Polar and greasy chemistry sit close together at this site on a DUF3768 domain-containing protein from Sphingomonadales. A binder has to cover aromatic side chains on strands and loops while accommodating the acidic groups and exposed backbone around them. The binder here was an antibody Fv. Nobody measured binding; every structure and outcome below came from a prediction model.

Target sequence: MTAGTLSRSERIGRLNDRARQAMGLACVAVATEGFRGLPEADQSRVRELVETYDAFTPDNDPYGERDFGTIYRDEDGRWTTSYPAQGKPTEKVFWKIDAYDRALQFGSEDPANPAVTRRVLTIMLASEY

Starting Fv: VH: QVQLQESGPGLVAPSQSLSITCTVSGFSLSVNAINWVRQPPGKGLEWLGMIWLFPARRYNSALKSRLSISKDNSKSQVFLKMNSLHTDDTARYYCAREDFKELKYWGQGTTVTVSS VL: DIVLTQSPASLSASVGETVTITCRASGNTEKRIAWYQQKQGKSPQLLVYYASYLADGVPSRFSGSGSGTQYSLKINSLQPDDFGSYYCQHHDSSSKTFGGGTKLEIK

Modelled complex:
Amino acid sequence: MTAGTLSRSERIGRLNDRARQAMGLACVAVATEGFRGLPEADQSRVRELVETYDAFTPDNDPYGERDFGTIYRDEDGRWTTSYPAQGKPTEKVFWKIDAYDRALQFGSEDPANPAVTRRVLTIMLASEY
Amino acid sequence: QVQLQESGPGLVAPSQSLSITCTVSGFSLSVNAINWVRQPPGKGLEWLGMIWLFPARRYNSALKSRLSISKDNSKSQVFLKMNSLHTDDTARYYCAREDFKELKYWGQGTTVTVSS
Amino acid sequence: DIVLTQSPASLSASVGETVTITCRASGNTEKRIAWYQQKQGKSPQLLVYYASYLADGVPSRFSGSGSGTQYSLKINSLQPDDFGSYYCQHHDSSSKTFGGGTKLEIK
């Protein structure tokens, strides 16, 4: 197979990477009420970790579309993309990307086609999910 | 804990409209998609449609001219409406929540009979 | 739209046997296949997602496999609680399609 033959999942994953890495420019970015209740510095740090997120594994991203991830706060108040080695998380934040039609009225007819798709990235507390 | 419960009319006449309410608890509709699935007596499952955050919707293409899905996030309720009923629309109707893009959490379902 | 054809439509088997149910898709589903179990009078329950991953709490005697257009659910050492109906399901990001189902009956 040539380098120009990508699976549908990998094509969607690359579009999701672009949306996440250029949040607000390449997607509609949404923060839930619970996430907005965090201190502003925590919100900013989490957004940075979402933009640079690469902690995908076959177990947490079985479809290979890179459209969901978890960010943890440890007992020292530090945010990480890995489950804390010591203690348990004091907060958990999820992010996810969903593909809609351009008018946000229906699901996208083809998430692999950016011409008919508008991506929405949502950041939320795990308790909201 | 995640829970979903359907509530519907039981018996409806042909050519009329069906309305079913899915009441949810243990999660927020503002961040979770809800799907509708039906099952005629003795037959298989048929996906009807789904509703997302904004709310965005998607419908089974064979039924979309008769379906409308809506929700009220503040009441934790999702609504299914189907117009121009036929006796073939007799079924158990389920609402279900997605998790990892799959329908992991299901209501008990509510039976609707379309009969004269 | 993708059409899913399940085989067999019904199957009789004894406790302790191993059975295999198949699901054929009209086009490449890229492993976007789930399997659901529905016991008589109950709501469907997710068994398998992404063709082969077991949902939480599902015994390891269930296994899913396949790629492209051909998928299978295998049940080793059938237990009395395994009898009921099984559905494969395809999804993309915005829609879902079920197979016609396989009814598994005790012999």

Numbering runs sequentially along each chain. Antibody residues are marked heavy or light, and unmarked residues belong to the target. Each mutant was compared with the parent sequence, meaning the best design up to that point.

Heavy D99S + light E30G removed acids that grazed Y129 and R8/S9, respectively. Predicted affinity was compromised. Neither replacement kept a steady contact, so those marginal interactions may have mattered, though either swap could have been responsible.

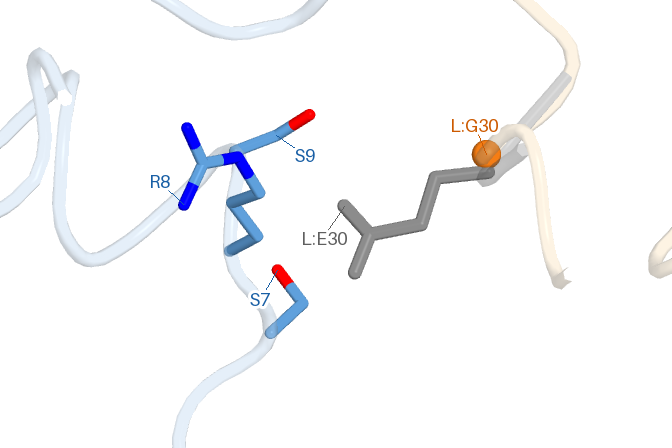
Light E30G beside S7, R8 and S9, with the old side chain gray, the new one orange and target residues blue. The close-ups each come from a single predicted structure, whose polar contacts are dashed; a bond that most other predictions lack is treated as absent in the text.

Heavy Y59I + light E30D changed a tyrosine brushing F106 and the same glutamate near R8 and S9. Relative to the parent sequence, modelled complex formation seemed unaffected. Both positions lost touch with the target, suggesting that neither contributed much in this background.

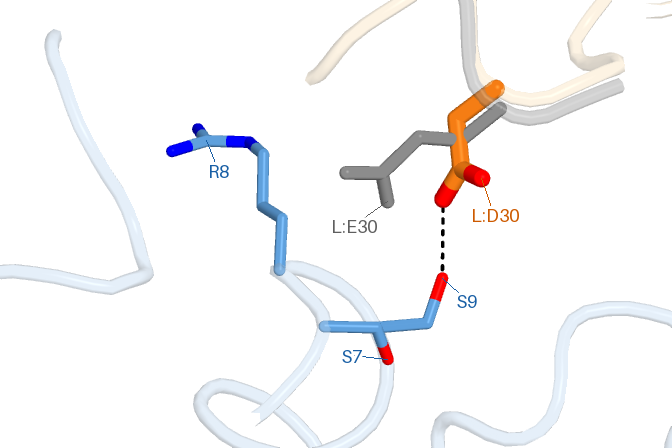
Light E30D near S7, R8 and S9.

Heavy L53V + heavy R97V shortened a leucine skimming K96, Y100 and T122 and an arginine just reaching Y129. Scoring suggested essentially unchanged binding. Heavy V53 only grazed Y100 and heavy V97 had no lasting contact, so there was probably little to lose.

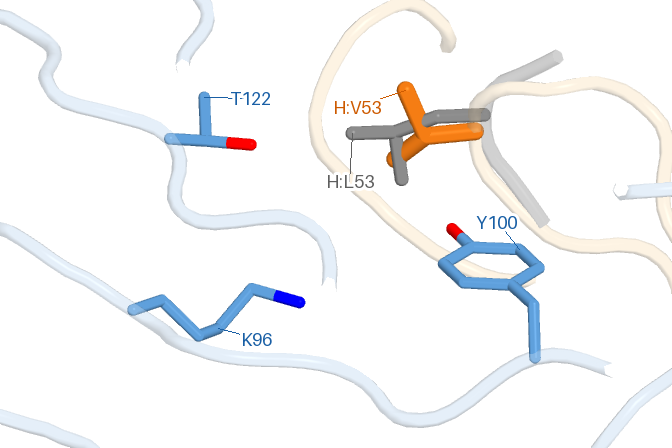
Heavy L53V with K96, Y100 and T122.

Heavy N32F + heavy A56S altered an asparagine lying against Y129 and an alanine nestled among Y100, Q105 and F106. Carrying both, the Fv was predicted to interact far more weakly than its parent. No reliable pose emerged. Crowding at either position was plausible, since both side chains grew.

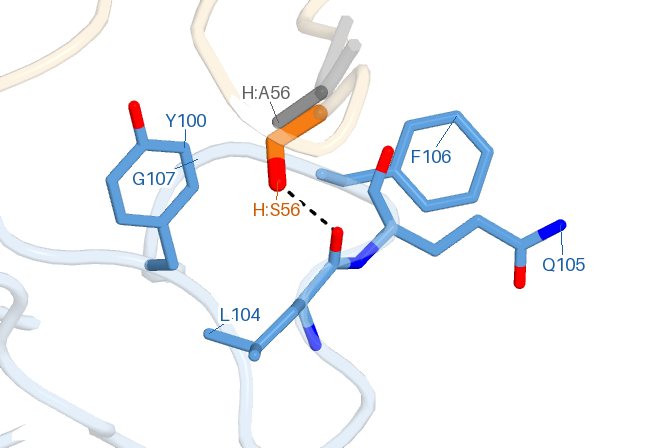
Heavy A56S among Y100, Q105 and F106.

Heavy E102M + light E30Y replaced the glutamate hydrogen-bonded to Y63 and the one brushing R8 and S9. Expected affinity fell. Light Y30 settled against R8, but heavy M102 merely grazed Y63. The missing hydrogen bond could explain the drop, although the tyrosine may also have cost something.

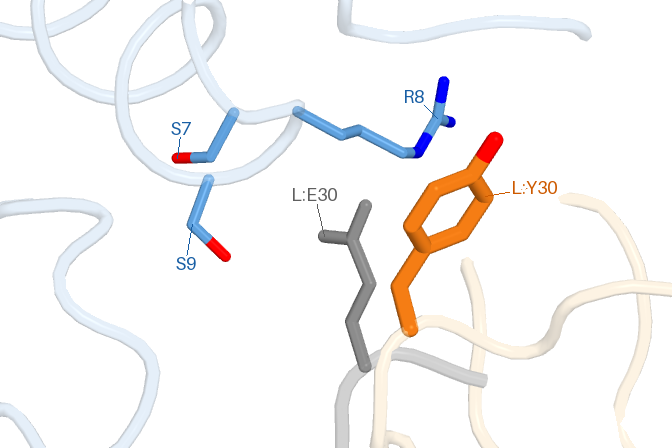
Light E30Y beside S7, R8 and S9.

Light Y50K + light Y53E exchanged two rings resting on P62, the former also on Y63. The model seemed to favor this complex about as much as the parent's. Light K50 kept the packing and hydrogen-bonded to the P62 backbone and, through its own backbone, to Y63. Light E53 disengaged while heavy F100 met N60, so gains and losses may have cancelled.

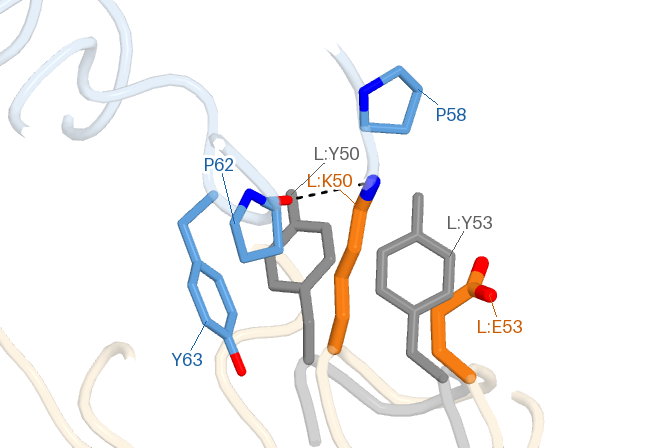
Light Y50K + light Y53E with P58, P62 and Y63.

Heavy F27S + heavy A56D changed a ring at the fringe of E128 and Y129, plus the alanine against Y100, Q105 and F106. The calculation suggested much poorer binding and gave no dependable pose. Burying a carboxylate there would probably be costly, but losing the phenylalanine could also have unsettled CDR-H1.

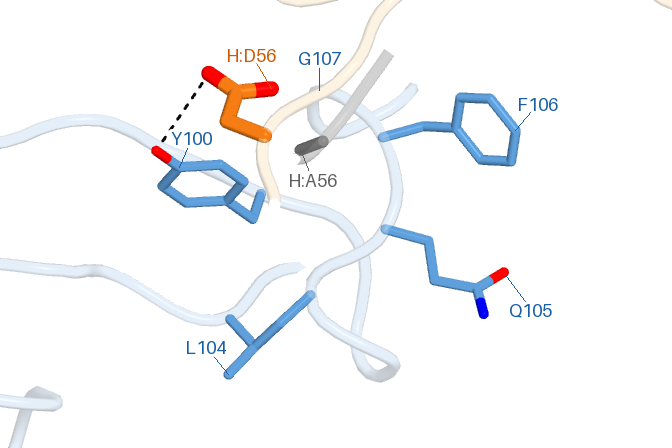
Heavy A56D among Y100, Q105 and F106.

Heavy W52I + light Y53V replaced a tryptophan against Y100 and G107 and the tyrosine on P62. This mutant's predicted interaction matched the parent's. Heavy I52 kept only Y100, light V53 lost contact, and heavy S28 gained packing against E128. A smaller hydrophobe apparently sufficed at heavy position 52.

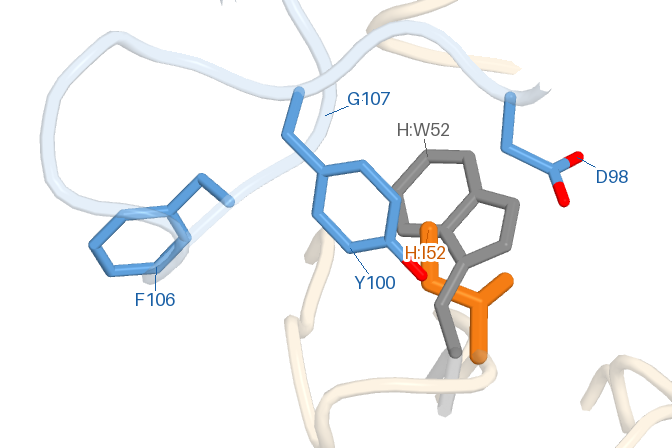
Heavy W52I with D98, Y100, F106 and G107.

Heavy L53M + light Y50F varied the leucine skimming K96, Y100 and T122 and the tyrosine covering P62 and Y63. Computed affinity was about unaltered. Heavy M53 leaned on T122, and light F50 preserved the ring's packing, suggesting that the hydroxyl was dispensable.

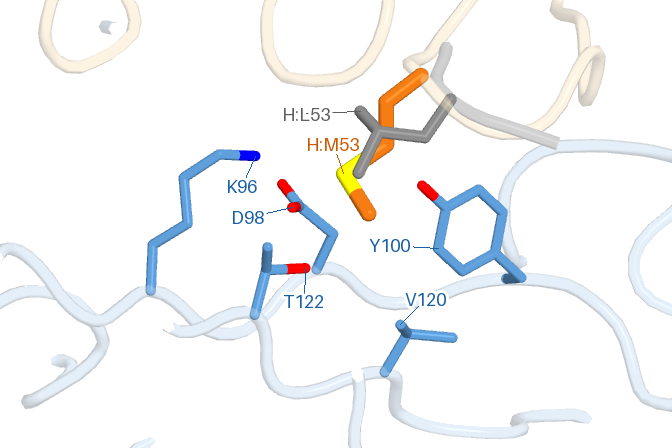
Heavy L53M near K96, Y100 and T122.

Heavy L53W enlarged that same loosely engaged leucine on its own. Against the parent sequence, it seemed to make no real difference to modelled complex formation. Even tryptophan only brushed K96, D98, Y100 and T122, which, alongside valine and methionine, pointed to a permissive position.

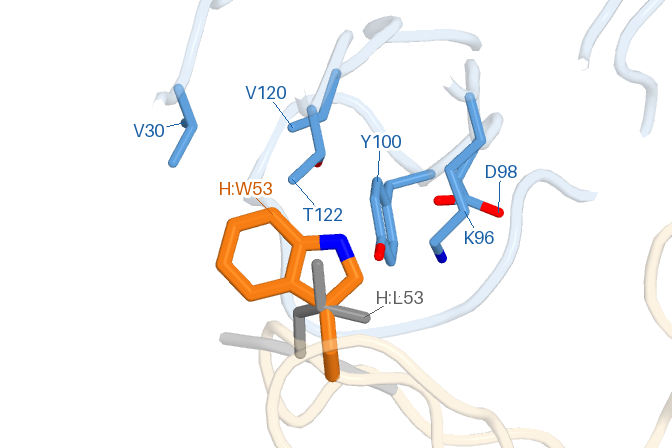
Heavy L53W with K96, D98, Y100 and T122.

Heavy F27W + heavy Y59F changed rings in glancing contact with E128/Y129 and F106, respectively. The prediction was poorer binding. The pose was too uncertain for contacts to explain why, although both mutants that altered heavy F27 had now lost ground.

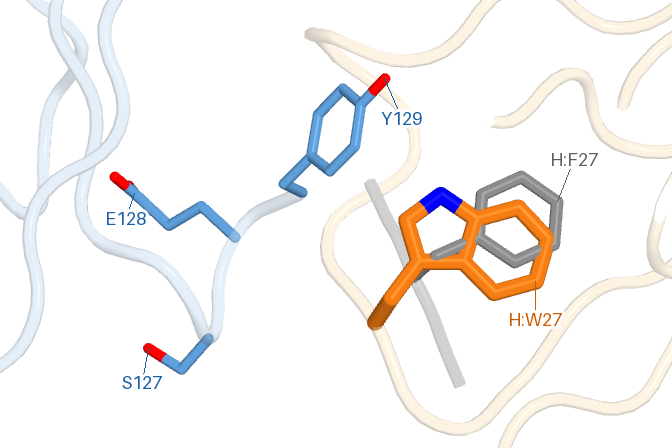
Heavy F27W near S127, E128 and Y129.

Heavy R57V + light H91S replaced an arginine that lay on F106 and paired its backbone with Q105 and G107, and a histidine that packed and hydrogen-bonded with Y63. The computed interaction was about as strong as the parent's. Heavy V57 kept F106 and the G107 bond, while light S91 let go of Y63. New packing of heavy E102 against Y63 may have compensated.

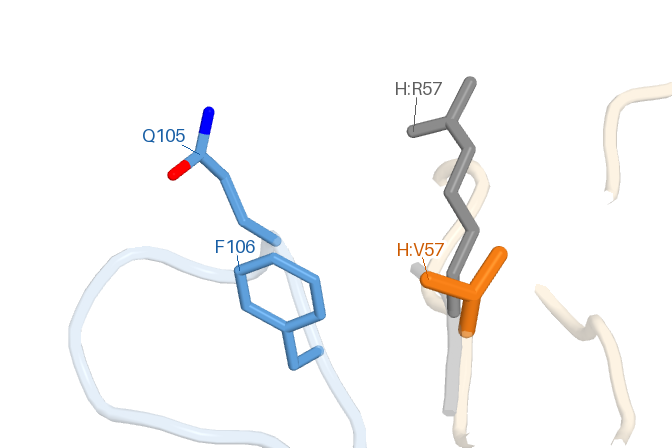
Heavy R57V beside Q105 and F106.

Heavy W52F + heavy R57V, still on the starting sequence, changed the tryptophan against Y100 and G107 and the arginine running along Q105 to G107. Predicted affinity improved greatly, and this became the parent sequence. Both positions kept their contacts; heavy L53 now pressed on K96 and heavy D99 hydrogen-bonded to Y129, while heavy F54 left V120. The smaller ring may have let the loops reseat, but neither swap was tested alone.

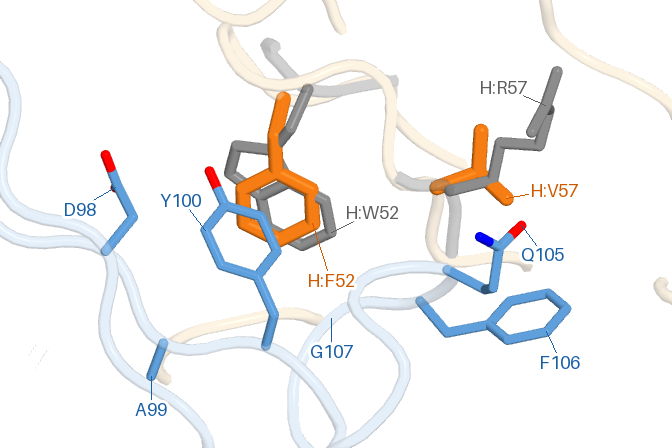
Heavy W52F + heavy R57V with Y100, Q105, F106 and G107.

Light E30Y replaced a glutamate that, in this parent, lay against S7 and R8 and hydrogen-bonded to the R8 backbone. In the model, the swap strongly disfavored complex formation. Tyrosine retained only the R8 packing. The carboxylate probably suited the exposed backbone amides at the start of that helix, a role it had not clearly held in the starting Fv.

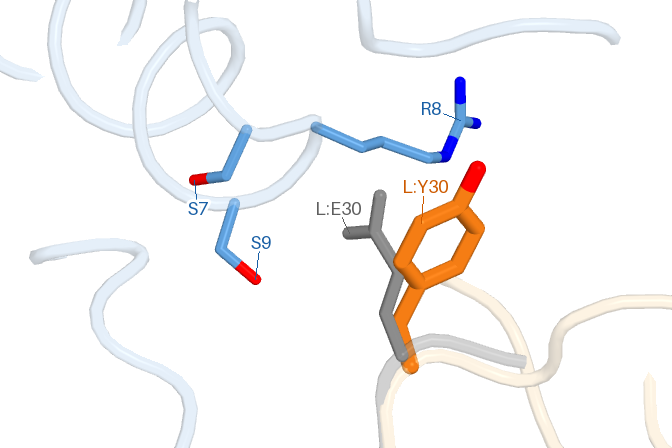
Light E30Y with S7, R8 and S9.

Heavy V31T altered a valine tucked against M124, E128 and Y129. Scoring suggested better binding, and the swap was carried forward. Threonine preserved that packing and added a hydrogen bond to the E128 backbone, probably because it offers a hydroxyl within nearly the same shape.

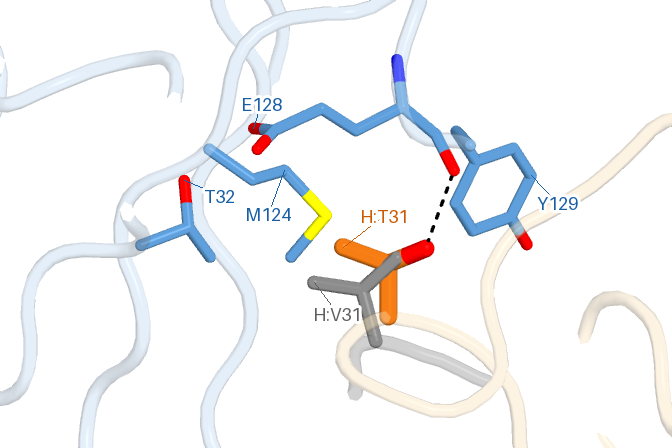
Heavy V31T among T32, M124, E128 and Y129.

Heavy F52Q replaced the ring now resting on D98, Y100 and G107. With glutamine there, the expected interaction was far weaker than the parent's, and no trustworthy pose was found. Since tryptophan, isoleucine and phenylalanine had all been accommodated, the position likely needed a nonpolar surface.

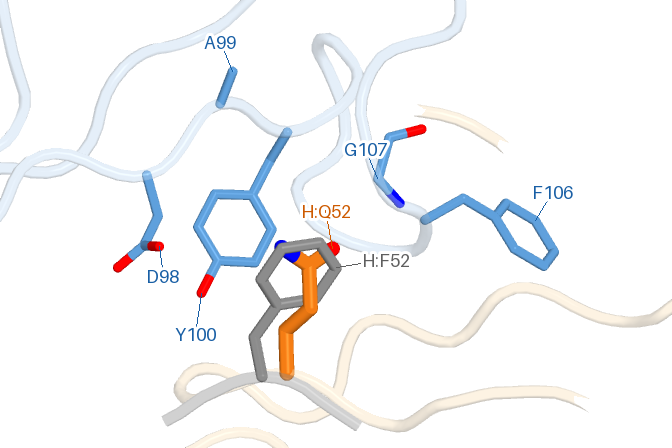
Heavy F52Q near D98, Y100 and G107.

Heavy F54L + light Y53R changed a phenylalanine against Y100 and L104 and the tyrosine on P62. Computed affinity improved, and both swaps were kept. Heavy L54 contacted Y100 and V120 and hydrogen-bonded to Y100 through its backbone. Light R53 lay along P58 and P62 and bonded to the P58 backbone, while heavy R58 lost its packing on E109. Leucine may have fitted the strand surface better, and arginine may have suited the acidic loop, but their contributions could not be separated.

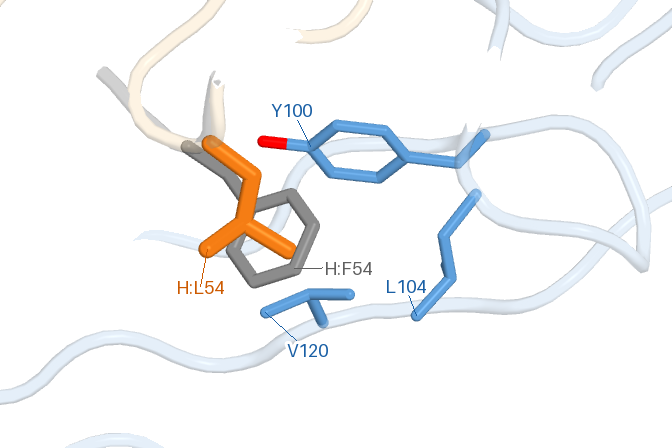
Heavy F54L with Y100, L104 and V120.

That mutant was the best overall, carrying heavy V31T + heavy W52F + heavy F54L + heavy R57V + light Y53R. It was predicted to bind far better than the starting Fv, with a confidently modelled interface.

Final Fv: VH: QVQLQESGPGLVAPSQSLSITCTVSGFSLSTNAINWVRQPPGKGLEWLGMIFLLPAVRYNSALKSRLSISKDNSKSQVFLKMNSLHTDDTARYYCAREDFKELKYWGQGTTVTVSS VL: DIVLTQSPASLSASVGETVTITCRASGNTEKRIAWYQQKQGKSPQLLVYYASRLADGVPSRFSGSGSGTQYSLKINSLQPDDFGSYYCQHHDSSSKTFGGGTKLEIK

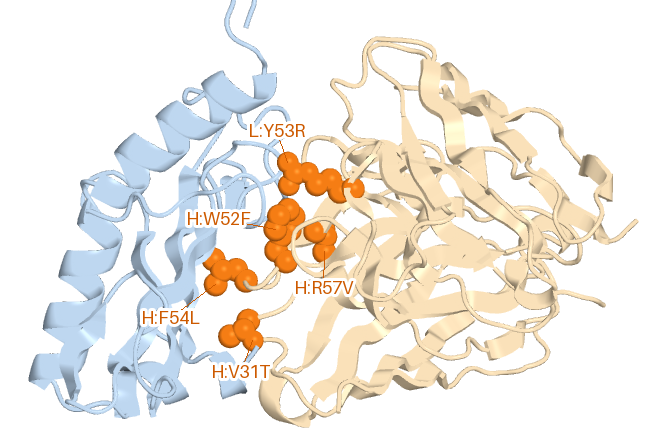
The whole final complex, with the target pale blue, the Fv pale orange and side chains that differ from the start as orange spheres.

For this target, the predictions favored a compact, hydrophobic CDR-H2 against Y100 and the Q105 to G107 loop. The best combination used heavy F52, heavy L54, a small heavy A56 and heavy V57, whose hydrogen bonds came from its backbone, with heavy R58 pairing with E109. Near E128 and Y129, they favored heavy T31, which could both pack and hydrogen-bond, supported by heavy N32 and heavy D99.

Elsewhere, the favored design matched charges and polar groups. Heavy K101 met E65 and D67, light R32 met E65, and light R53 reached P58. Heavy E102, light Y50 and light H91 surrounded Y63, while light E30 and light D92 engaged R8. Heavy position 53 and light position 50 appeared to leave room for variation.

The clearest things to avoid were glutamine at heavy position 52 and tyrosine in place of an engaged light E30. Enlarging heavy A56 or heavy N32, replacing heavy F27, and removing the acids at heavy D99 or heavy E102 also looked risky, although those warnings rested only on paired swaps.